Student: The target is a eukaryotic methanethiol oxidase: MVEPIELYWKCGLANPHTSHCLGSGQIMISCMGDPSGNAKGGFVLLDGETFEVISNWEHQGEAAPFGYDFWYQPRHNVMISTEWGAPKALVNGFNPAHVQEGLYGSALNIWDWTTHKKLQRLDLGEEGAIPLEVRFLHEPSAAEGYVGCALNSTVFRFYKTAEGDWAAEKVISIPNKKVEGWMLPEMPGLITDILISLDDRYLYFSNWLHGDIRQYDITDRRNPQLVGQVFLGGSIVRDGPIRVLEDPENQEQPRPCIIKGKRIAGSPQMLQLSLDGRRLYTTTSLYSGWDKQFYPDMIREGSVMMQINVDTVDGGLALNEDFLVDFGKEPDGPVLAHELRYPGGDCTSDIWL

The starting design is a 94-residue minibinder: SPRRVQFEDDAAYELAREVFARADVDFDAFVAGRSDPFEVIEELSRAAASSRHGFAVHLRIAEAENPETGELERVLVFDLQAGDRYGLAEAAID

Where does it sit?

Tutor: On a site made mostly of loops, including target G23, P74, R75, H138 to P140, L198 and L275. All structures and binding changes here come from a model's predictions, not from measurements. Each variant builds on the best design so far, the template.

Student: Imagine changing only L59W. How would affinity compare?

Tutor: Lower, by prediction. L59, on binder strand 2, rests against target L198 and L275. With tryptophan the binder cannot be placed reliably, perhaps because the ring is too bulky.

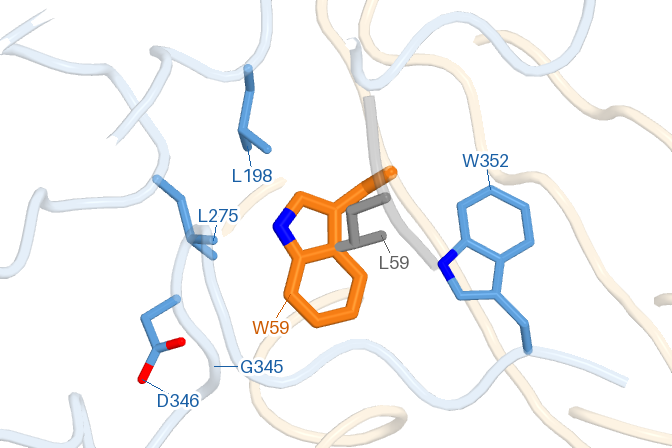
L59W near target L198 and L275, with the old side chain gray, the new one orange and target residues blue. Throughout, dashed lines are the polar contacts of just the one model drawn; some don't hold up in repeat predictions, and the text doesn't count them.

Student: Which way does R52F push binding?

Tutor: Downward, the model says. The binder's loop residue R52 touches target E49, while the variant's pose is uncertain. Losing a positive charge beside that acid may be the cost.

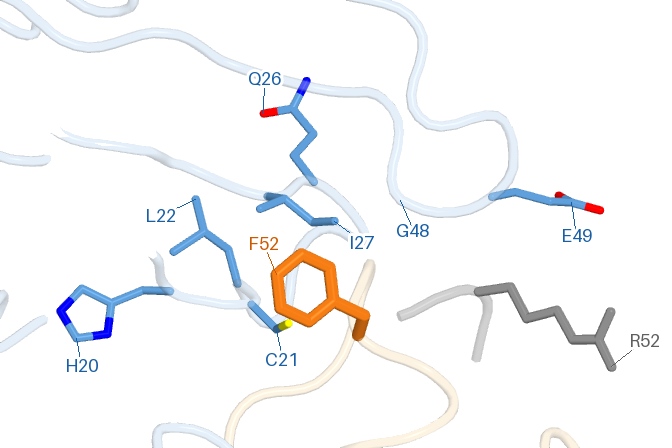
R52F overlaid on the template's pose, near target C21 and E49.

Student: I only have budget for improvements. Does H58S qualify?

Tutor: It doesn't; predicted binding falls. H58, on strand 2, lies against target Y72. Serine may be too short to replace the ring, and no dependable pose emerges.

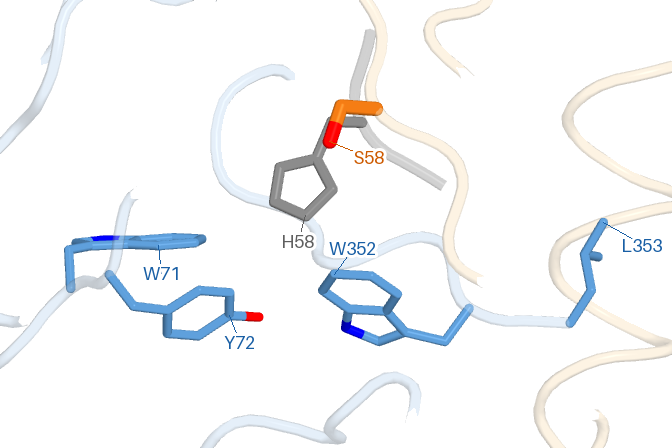
H58S near target W71 and Y72.

Student: Would L44P tighten or loosen the grip?

Tutor: Loosen it greatly, as modelled. L44 only grazes target W352, yet with proline the binder's placement becomes unclear. Proline probably disrupts helix 3, where it sits.

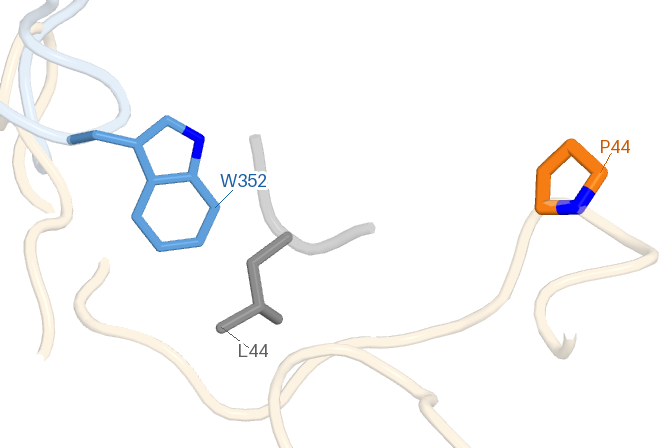
L44P overlaid on the template's pose, near target W352.

Student: Is L44K harmful or helpful?

Tutor: Helpful, by prediction, so it becomes the template. Lysine makes no lasting target contact, so the cause is unclear. Elsewhere, binder F38 gains target D276, and H58 trades target Y72 for a hydrogen bond to H138. Binder S45 and L59 lose target G344 and L198, respectively.

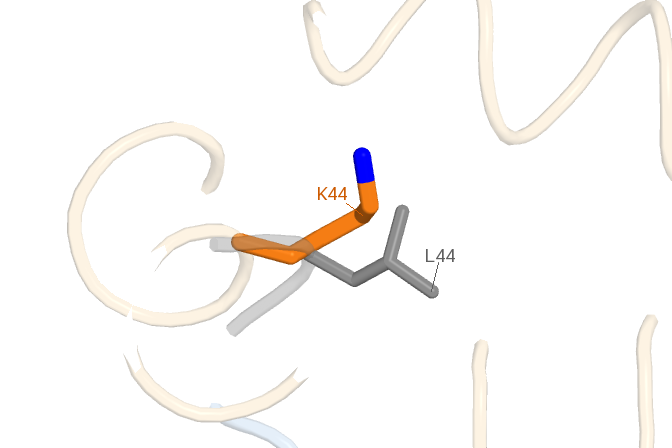
L44K with the old binder overlaid on the new pose and no target residue close enough to draw.

Student: Suppose this template carries L59Y. How does affinity compare?

Tutor: It is predicted to be far lower. Leucine touches target L275, whereas tyrosine meets I351 instead. As with tryptophan, a broad, rigid ring seems to fit poorly.

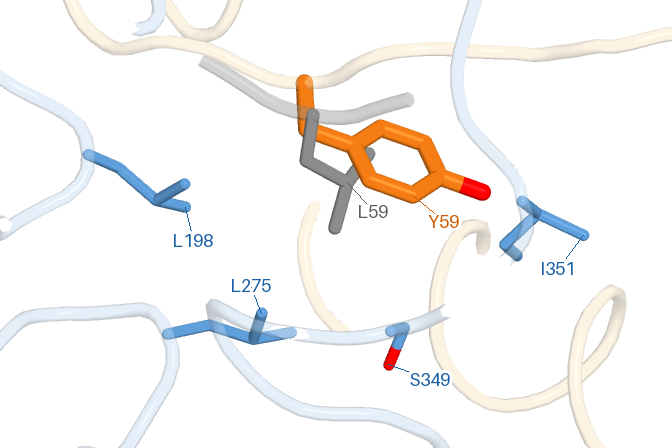
L59Y near target L198, L275 and I351.

Student: In which direction does A48W/G54S/H58T move binding?

Tutor: Downward, in the model. In helix 3, W48 adds a contact with target L353, while loop position 54 still only brushes the target. T58 touches target W352, but the histidine's hydrogen bond to H138 is gone. That loss may matter, though the three effects cannot be separated.

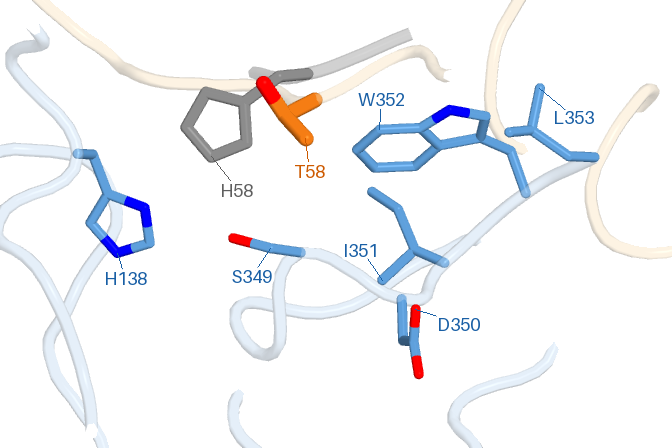
H58T near target H138 and W352.

Student: Does A49E earn a place in my budget?

Tutor: No, expected binding drops sharply. Binder A49, in helix 3, has no stable target contact, and glutamate leaves the pose unresolved. Repulsion from nearby target D346 is one possible reason.

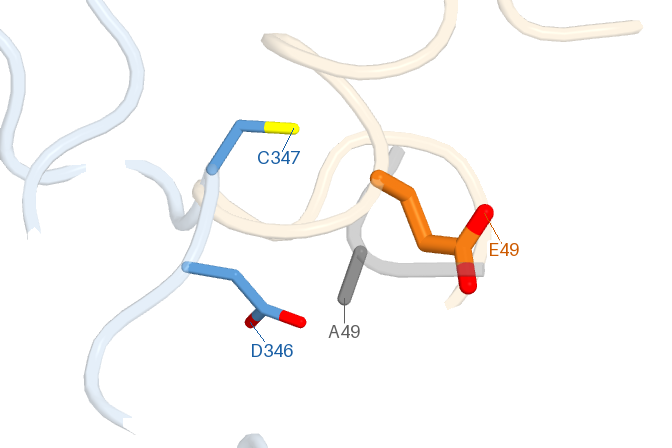
A49E overlaid on the template's pose, near target D346 and C347.

Student: Does R46Y make the grip tighter or looser?

Tutor: Much looser, by prediction. R46, also in helix 3, has no regular partner on the target, and the variant cannot be positioned with confidence. The contacts don't explain this one.

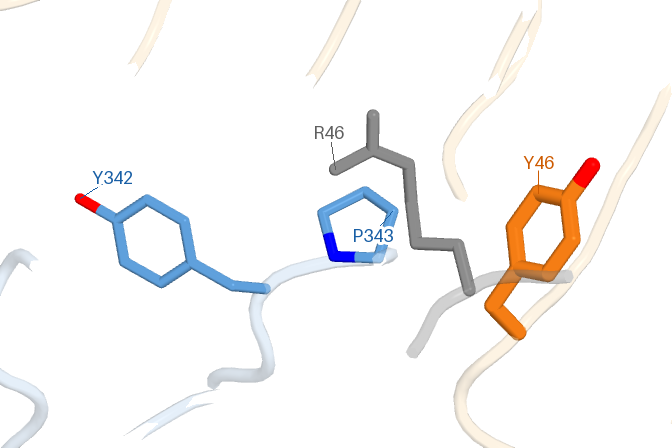
R46Y near target Y342 and P343.

Student: Does I41A help or harm?

Tutor: It helps predicted binding and joins the template. I41, in helix 3, presses on target L275, while alanine just skims L275 and G344. Binder R52 now reaches target F51, and L59 regains target L198. A smaller side chain may let the surrounding interface settle.

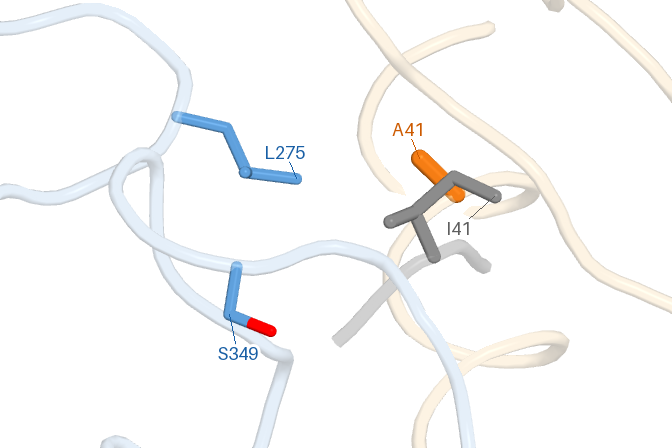
I41A near target L275 and S349.

Student: Picture the template with just R60A. What happens to affinity?

Tutor: Computed affinity rises, so this mutation is kept. R60, on strand 2, touches target H138 and P140 and forms a salt bridge with E139. Alanine retains only H138, but binder D79 and L88 now meet target P140. That packing apparently outweighs the salt bridge.

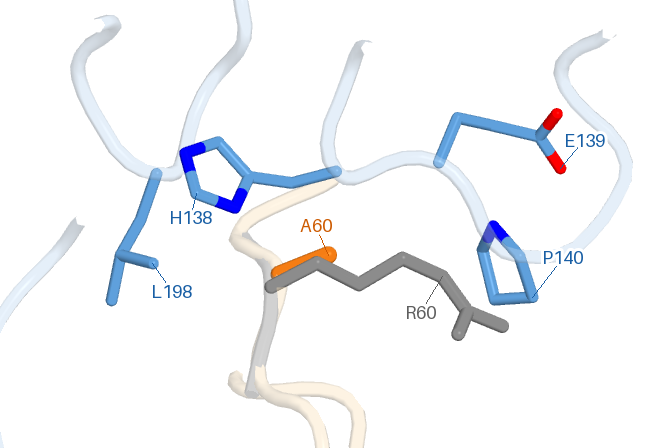
R60A near target H138, E139 and P140.

Student: Where does E42W/D79E/Y86W send binding?

Tutor: Downward, as modelled. In helix 3, position 42 swaps target G344 for Y342, P343 and L353. On strand 3, E79 preserves the salt bridge to target R75, and on strand 4, W86 stays against target P74. However, binder R74 approaches the like-charged target R278, and L59 loses target I351. Either might hurt, but no single mutation can be blamed.

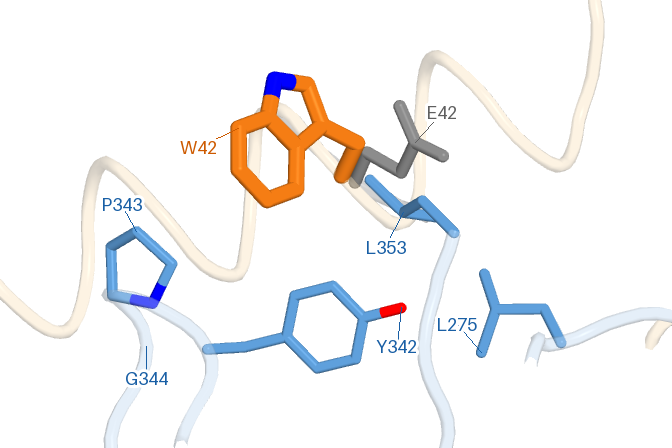
E42W near target Y342, P343, G344 and L353.

Student: Would K44L/S51G/Y86L qualify for my budget?

Tutor: It would; predicted binding goes up, and all three carry forward. Position 44 returns to leucine, still without a lasting contact. Loop residue 51 grazes target C21 and F51 as serine, and target C21, G25, G48 and E49 as glycine. L86 keeps target P74 and adds R75.

Meanwhile, binder L59 gains a backbone hydrogen bond to target H138 but loses L275 and I351, and binder Q81 leaves target G23. A more flexible loop or better packing at 86 could contribute, but neither is tested alone.

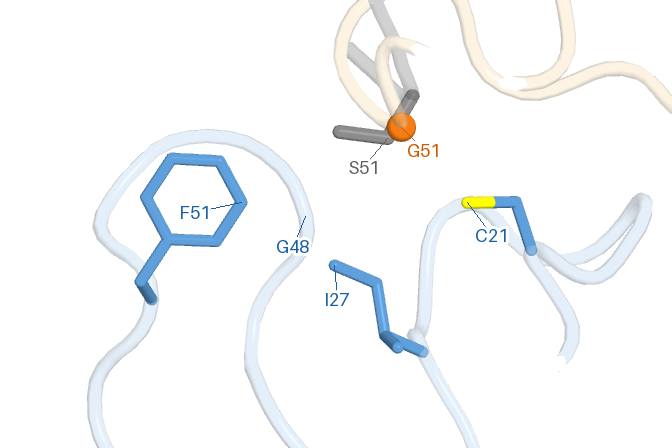
S51G near target C21, G48 and F51.

Student: Would L59R tighten or loosen the hold?

Tutor: Likely neither, the model suggests, so the template stands. Arginine still lies against target L198, although the backbone bond to H138 disappears and binder L88 loses target R75. Its flexible stem may substitute for leucine in a way that rings cannot.

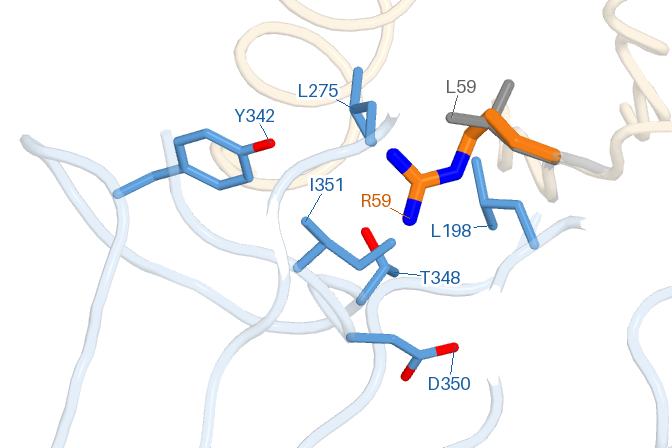
L59R near target L198 and L275.

Student: Which design is best overall?

Tutor: The one carrying I41A/S51G/R60A/Y86L relative to the start. It is predicted to bind far better, with a confidently modelled interface: SPRRVQFEDDAAYELAREVFARADVDFDAFVAGRSDPFEVAEELSRAAASGRHGFAVHLAIAEAENPETGELERVLVFDLQAGDRLGLAEAAID

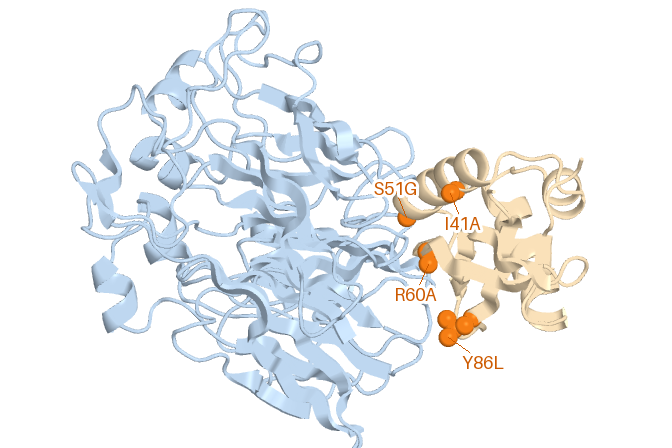
The final complex, with the target pale blue, the binder pale orange and side chains that differ from the start as orange spheres.

Student: So what does this target want from a binder?

Tutor: The predictions favor backbone hydrogen bonds supported by compact packing. Binder L59, I61 and G83 bond through their backbones to target H138, L198 and G23, respectively. On strand 2, they favor histidine at 58 against target W71 and Y72, aliphatic side chains at 59 and 61 against target L198, and a small residue at 60.

Around that strand, the preferred design pairs an acid at 79 with target R75, while leucines at 86 and 88 cover target P74, R75 and P140. Binder F38 lays its ring on target L275 and D276, R52 meets target F51, and A49 meets target L353. Position 41 does better small.

The predictions argue against aromatic rings at binder 46, 52 and 59, serine at 58, proline at 44 and glutamate at 49. Even positions with little target contact need care.